Designing a minibinder for a DUF4442 domain-containing protein

This site on a DUF4442 domain-containing protein poses a problem of mixed chemistry: its largely helical surface sets leucines, valines and prolines among lysines and arginines. A binder has to cover nonpolar patches while accommodating the positive charge around them. All structures and binding effects here are computed, and none has been measured in a laboratory.

Target sequence: MTEKSMLQKVYAQVDKLPTPLKTRAFTLLFGRAVKYFKTSGLKFEWIEPNHSIVVIKNRPTVQNHIGTVHAVAMIMIAESATGALVGLNVPANAIPVIKRMEVDYRKRAAGDMKAEAMLTQEQITMMQTEERGEVDVAVTITDGESKEPIFVRAIWAWTPKRKG

Starting binder, 82 residues: DDDDEDEAIEAAVKKFDKKGVKKFAKRVLKIFKLLLELDDDDDADEDFEFLIELVKKLMKKQGMPTKDFDKKVKDIKKKHRR

This is the structural model for those sequences.
Amino acid sequence: MTEKSMLQKVYAQVDKLPTPLKTRAFTLLFGRAVKYFKTSGLKFEWIEPNHSIVVIKNRPTVQNHIGTVHAVAMIMIAESATGALVGLNVPANAIPVIKRMEVDYRKRAAGDMKAEAMLTQEQITMMQTEERGEVDVAVTITDGESKEPIFVRAIWAWTPKRKG
Amino acid sequence: DDDDEDEAIEAAVKKFDKKGVKKFAKRVLKIFKLLLELDDDDDADEDFEFLIELVKKLMKKQGMPTKDFDKKVKDIKKKHRR
């Protein structure tokens, strides 16, 4: 890949920083591109092209009426963790969009929550070589008791930018 | 509050000598330019304040003047607004 998207250019610069600065800087940069990420108070705990971790603290502003992380905020961490990986890997002229999110709310969540997303090398190669496509990005959501209270399936698509 | 993250950041940058601080300052300026290209919202300056202030803190710790760095930050802001 010879051309880089703005997100990929940003990653290349922050990747040269010590890890705690890298994740903090990427959090700030991603939050400028995705305002709802910033508004939701989300942070990257880890970011590599094949592996991301997004965390949310169980603060009053993101809680439901029973004091746990709001059901939609749980989806937001999943969307952010998976979307960051897609954005880092698709061709520079591609626009990634979420195509489908499926959620099963299986157990009551407790405490802070994390979304951990992974891409296989095969998926990365496909995203880097195909001008358009779809990818099911593996993501696991855990709560403050290290349990998996929800299941999320996140399918992203990418298509070339429209020609003028 | 992100006290643990702040402590990890302080530990990571504590090792920088003058040469390391210069490299870090250049990196922050490059990041700043990229951030302004992403979004020119006035709120973006608050997001940057963390990195800018960290560079200046390290420069002061090494006995380096911050005047030239401050000017470069201002110049980047002016060029972007045009």

Each variant is built on and compared with the incumbent, the best design so far. Mutations are always in the binder.

Think of R27T+F50W as a predicted upgrade to binding. In the second helix, T27 gives up arginine's hydrogen bond to target Q13 but still touches K16 and L17, without putting a positive charge beside the lysine. In the third, the larger W50 reaches target L21 as well as R24. Either charge relief or added nonpolar contact could be responsible, and both mutations pass into the new incumbent.

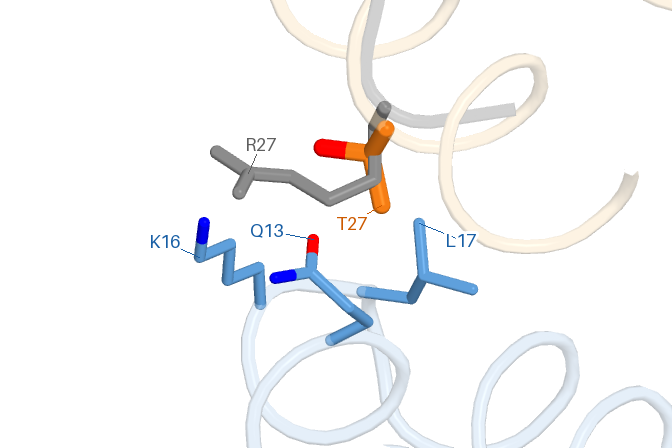
R27T beside target Q13, K16 and L17, with the old side chain gray, the new one orange and target residues blue. In every panel, a dashed line is a polar contact in that particular model; a bond that most other predictions lack is treated as absent in the text.

All told, the A8V+W50R variant is predicted to bind more weakly. V8 meets target P20 just as alanine does. The likelier culprit is R50, which replaces the ring lying against target L21 and R24 with a positive charge near R24.

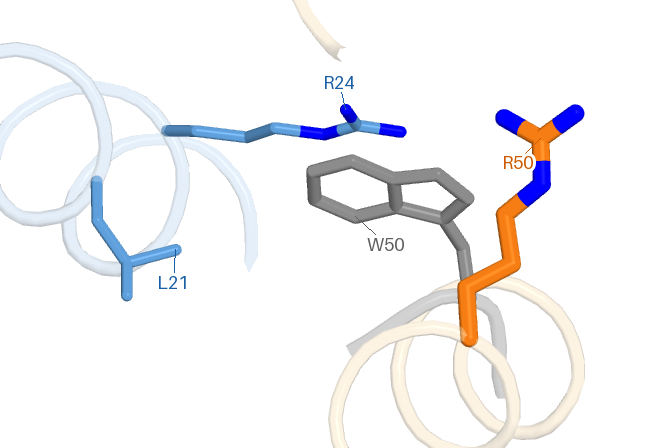
W50R with target L21 and R24.

The predicted affinity for E5P+L34R is severely compromised. Proline, a poor fit for most helical positions, removes the first helix's E5 contacts with target R24 and K43, including the salt bridge to the latter. R34 loses target Q13 and brings like charge close to K9. Either could be costly.

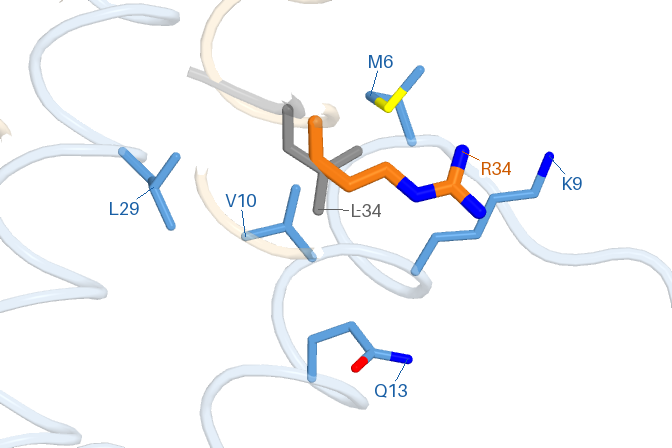
L34R with target M6, K9, V10, Q13 and L29.

The computed effect of A8L+D47W on binding is neutral. L8 still meets target P20. W47 spreads over target L21, R24, A25 and L28, but the binder's W50 loses L21 and R24, so one tryptophan may simply take over from the other. The incumbent stays.

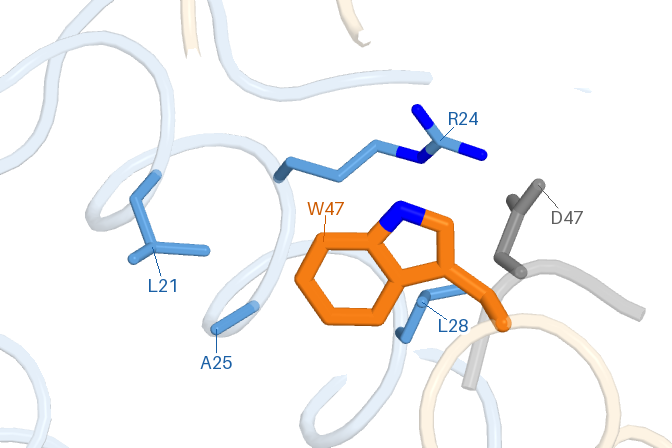
D47W with target L21, R24, A25 and L28.

Think of F16I+L34A as a downgrade to modelled binding. In the loop after the first helix, I16 lacks phenylalanine's hold on target P18. A34 only grazes target V10, whereas leucine lies against K9, V10 and Q13. Both changes withdraw nonpolar contact, which probably explains the loss.

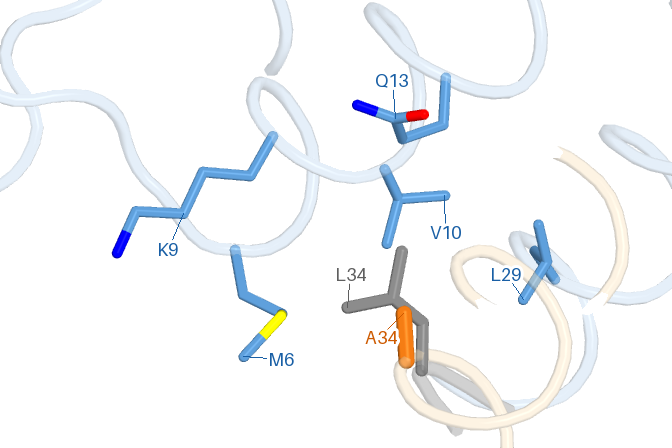
L34A with target M6, K9, V10, Q13 and L29.

The K30Q+I31S variant is expected to bind far more weakly. Q30 lets go of target Q13, and small, polar S31 cannot replace isoleucine against Q13, V14 and L29. The binder shifts, and its first helix loses salt bridges to target R24 and K43, suggesting that this part of the second helix helps position the rest.

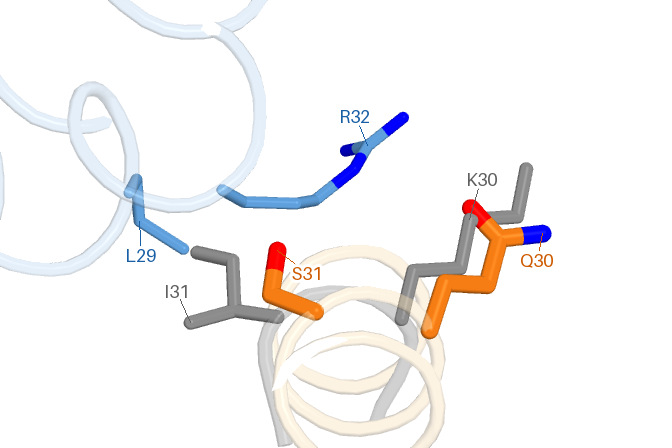
K30Q+I31S near target L29 and R32, with the old binder superimposed on the new pose.

For D2E+D39N, predicted affinity is essentially unaltered. E2 loses the salt bridge to target K43. In the loop after the second helix, N39 trades salt bridges with target R32 and K35 for a hydrogen bond to the R32 backbone. Neither aspartate appears indispensable, but the variant is not retained.

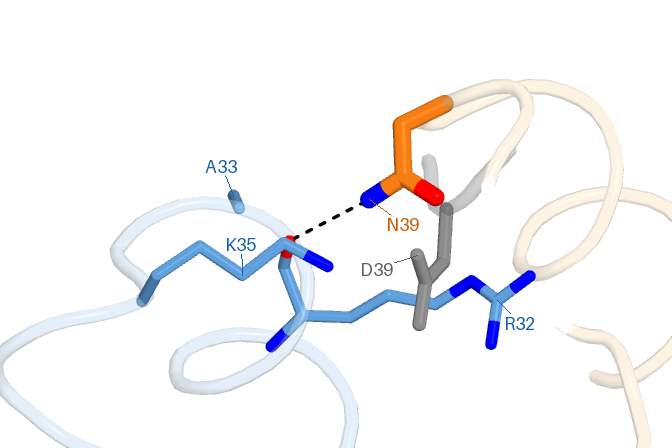
D39N with target R32, A33 and K35.

The modelled effect of F16S+D39A is strongly detrimental. S16 leaves target P18, and A39 loses both salt bridges with no hydrogen bond in return. The binder's D2 and E5 also release target K43. Weakening both loops together may loosen the whole interface.

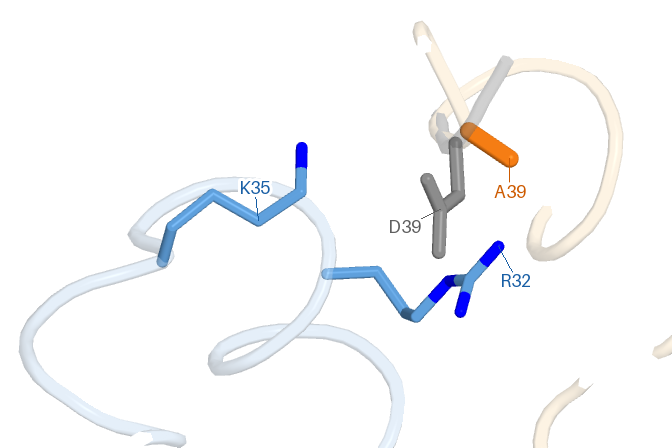
D39A with target R32 and K35.

Think of D2W+F48W as neutral for predicted binding. W2 exchanges a salt bridge for contact with target R24, T27 and K43, and W48 settles more closely against target L28. The binder's E5 loses its bridge to K43, so gains and losses may cancel. Neither mutation is kept.

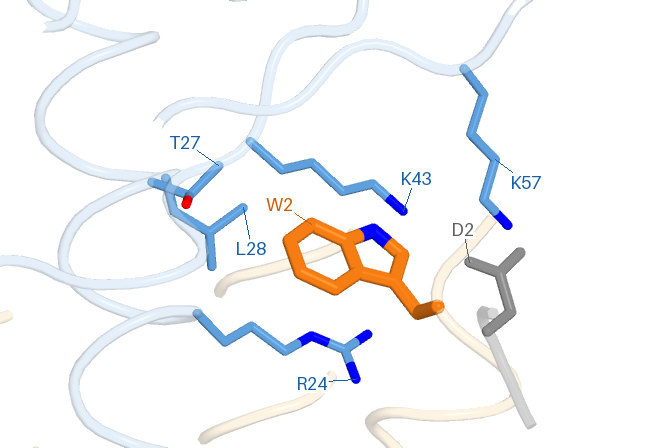
D2W with target R24, T27, L28, K43 and K57.

Overall, I31Y+L34M is predicted to bind far more weakly. Y31 leaves target Q13 and V14 for M6 and V10, and hydrogen-bonds to the L29 backbone. M34 touches only target M6. The binder again shifts and sheds first-helix salt bridges, so this stretch seems to need the right shape as well as nonpolar character.

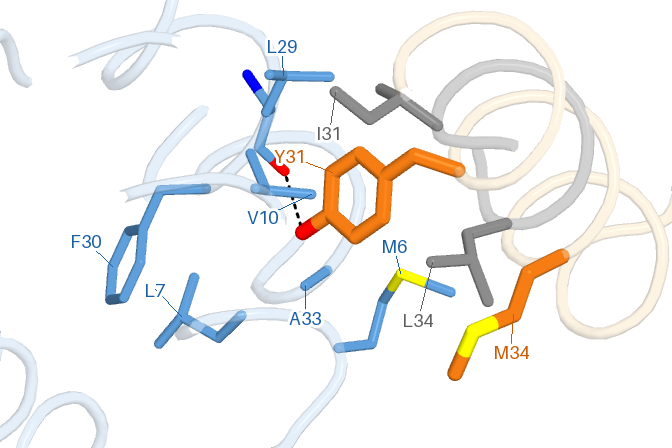
I31Y+L34M near target M6, L7, V10, L29, F30 and A33, with the old binder superimposed on the new pose.

With E5K+D47N, computed affinity is compromised. K5 reverses a charge that pairs with target K43 and makes no lasting contact. N47 gains a hydrogen bond to target R24, while the binder's W50 loses L21. Removing two acids from a binder facing so many basic residues plausibly outweighs the new bond.

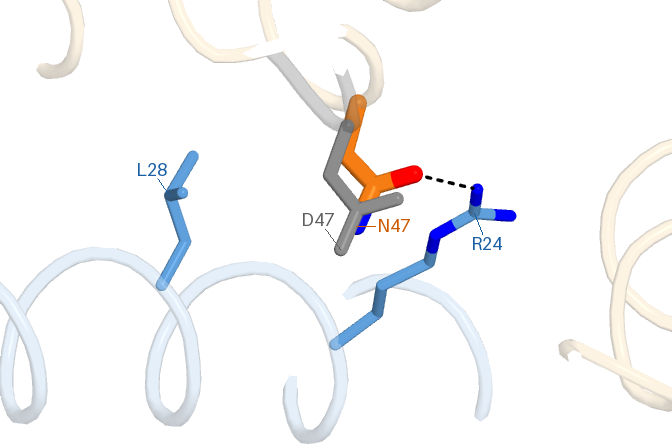
D47N with target R24 and L28.

The predicted effect of F48L+D68K is neutral. L48 loses only a glancing contact with target L28, and position 68, in the fourth helix, has no lasting target contact with either charge. The incumbent is unchanged.

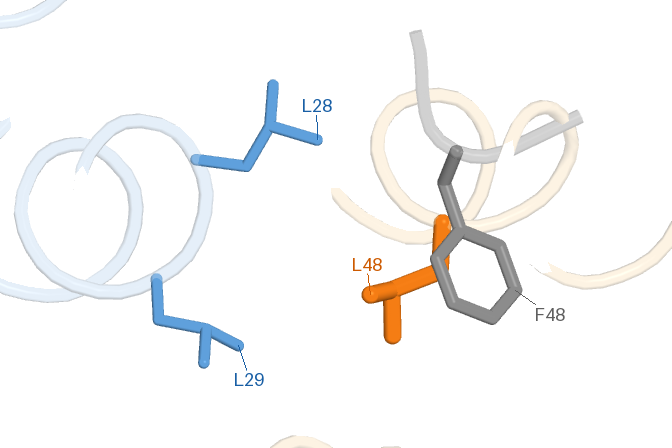
F48L with target L28 and L29.

Think of K30L+L54A as an expected downgrade to binding. L30 keeps contact with target Q13 and removes a like charge near K16, while A54 gives up only a faint touch on target L21. These contacts do not explain the loss.

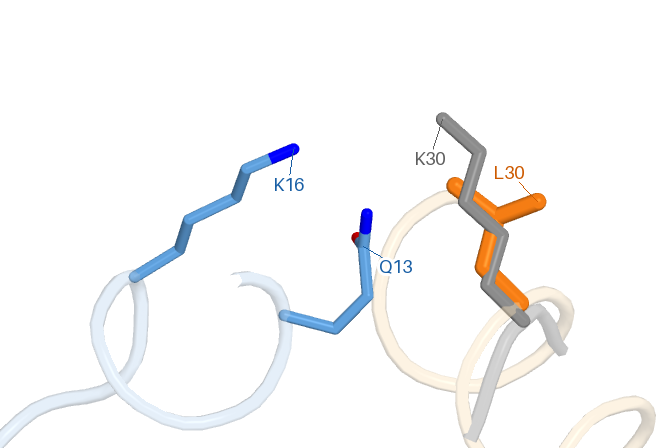
K30L with target Q13 and K16.

All told, D1S+E37A is modelled to bind no differently. Position 1 only brushes target K57, and position 37 target M6, before and after. These acids seem peripheral, and the mutations are not adopted.

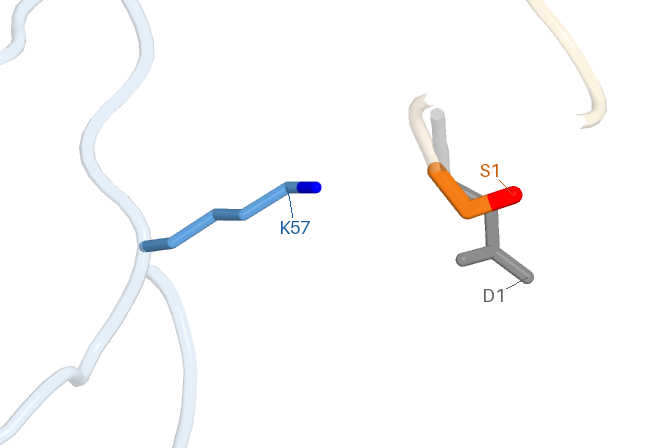
D1S with target K57.

Expected affinity for K30Y+D47Q is compromised. Y30 retains target Q13 and Q47 hydrogen-bonds to target R32, but the binder's L34 loses Q13. The cause is unclear, although this is another loss in which K30 is replaced, despite that lysine's proximity to target K16.

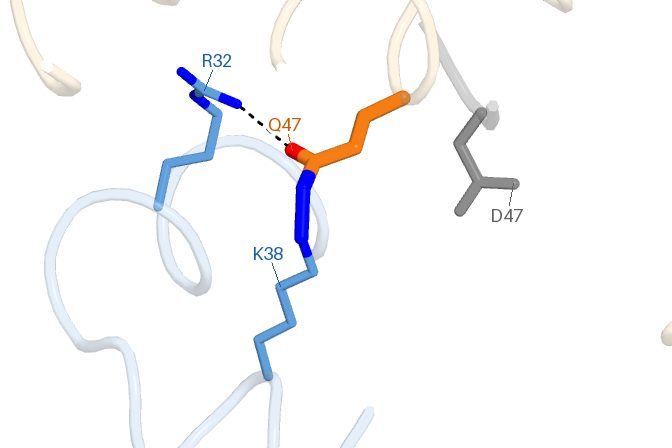
D47Q near target R32 and K38, with the old binder superimposed on the new pose.

The effect of V13I+I31E on computed binding is strongly detrimental. I13 loses valine's contact with target L21. E31 forms a salt bridge with target R32 but abandons Q13 and V14, and the binder adopts a different pose. An ion pair is apparently no substitute for isoleucine's nonpolar fit.

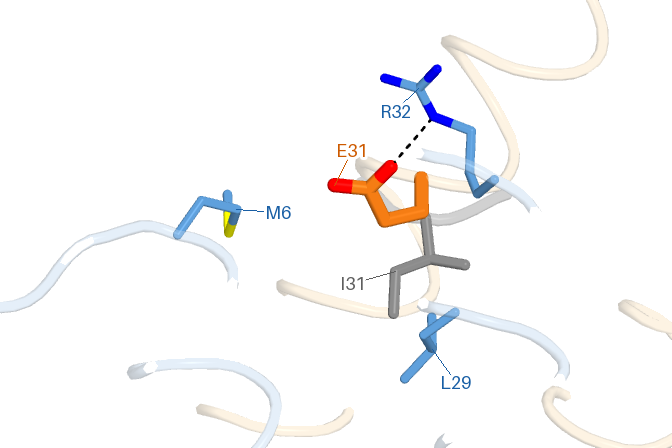
I31E near target M6, L29 and R32, with the old binder superimposed on the new pose.

Think of F16W+L35Y as a large predicted upgrade to binding. W16 keeps target P18 covered with a broader ring. Y35 retains leucine's contacts with target L29 and R32, adds L28 and makes a backbone hydrogen bond to R32, though the binder's D39 loses its salt bridge there. Wider aromatic coverage is a plausible explanation, but neither mutation is tested alone. Both enter the incumbent.

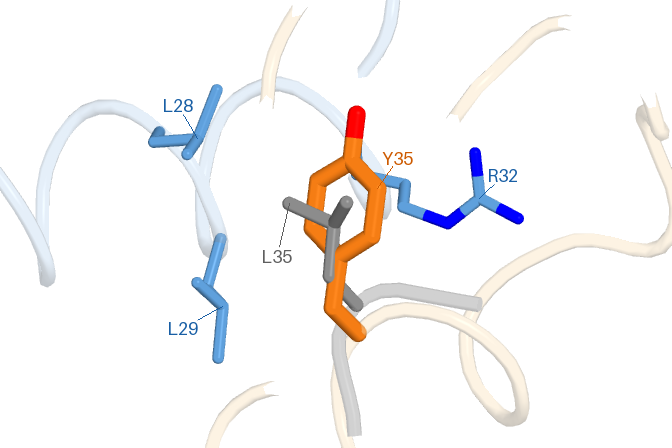
L35Y with target L28, L29 and R32.

Taken together, I9F+D39G is predicted to bind more weakly. F9 holds target L21 but loses P20, and the binder's D6 loses its salt bridge to target R24, perhaps because the ring unseats the first helix. G39 keeps the backbone hydrogen bond to target R32 but forfeits the bridge to K35. The incumbent stands.

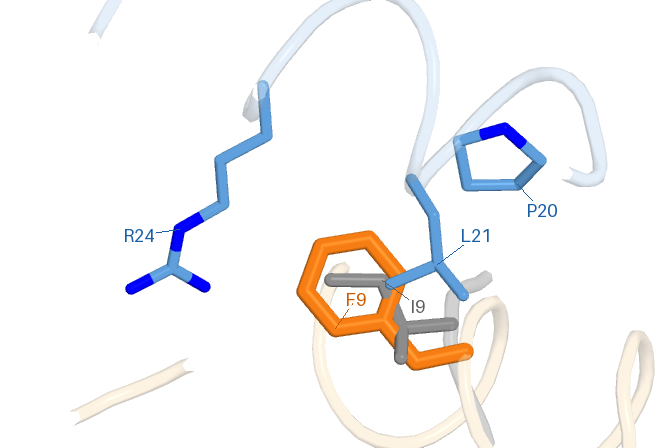
I9F with target P20, L21 and R24.

The best design is R27T+F50W+F16W+L35Y. It is predicted to bind far better than the start, with a confidently modelled interface.

Final binder: DDDDEDEAIEAAVKKWDKKGVKKFAKTVLKIFKLYLELDDDDDADEDFEWLIELVKKLMKKQGMPTKDFDKKVKDIKKKHRR

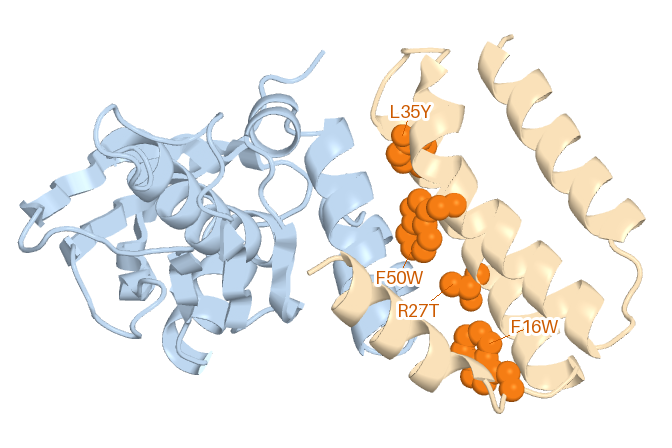
The final complex, with the target pale blue, the binder pale orange and side chains that differ from the start as orange spheres.

Because mutations come in pairs, preferences at single positions are inferences. The predictions favor a nonpolar core on the binder's second helix, with I31 against target Q13, V14 and L29, and L34 against K9 and V10. Around it they favor aromatic rings: W16 on target P18, Y35 across L28, L29 and R32, and W50 on L21 and R24. They also support keeping I9 over target P20 and L21.

Among the binder's polar positions, the predictions favor threonine at 27, lysine at 30, an acid at 5 facing target R24 and K43, and aspartate or asparagine at 39 near R32. Positions 1, 2, 37, 48 and 68 appear tolerant. The changes to avoid are shrinking or reshaping the side chains at 31 and 34, putting a charge at 31, removing the ring at 16, and adding positive charge at 5, 34 or 50 beside the target's lysines and arginines.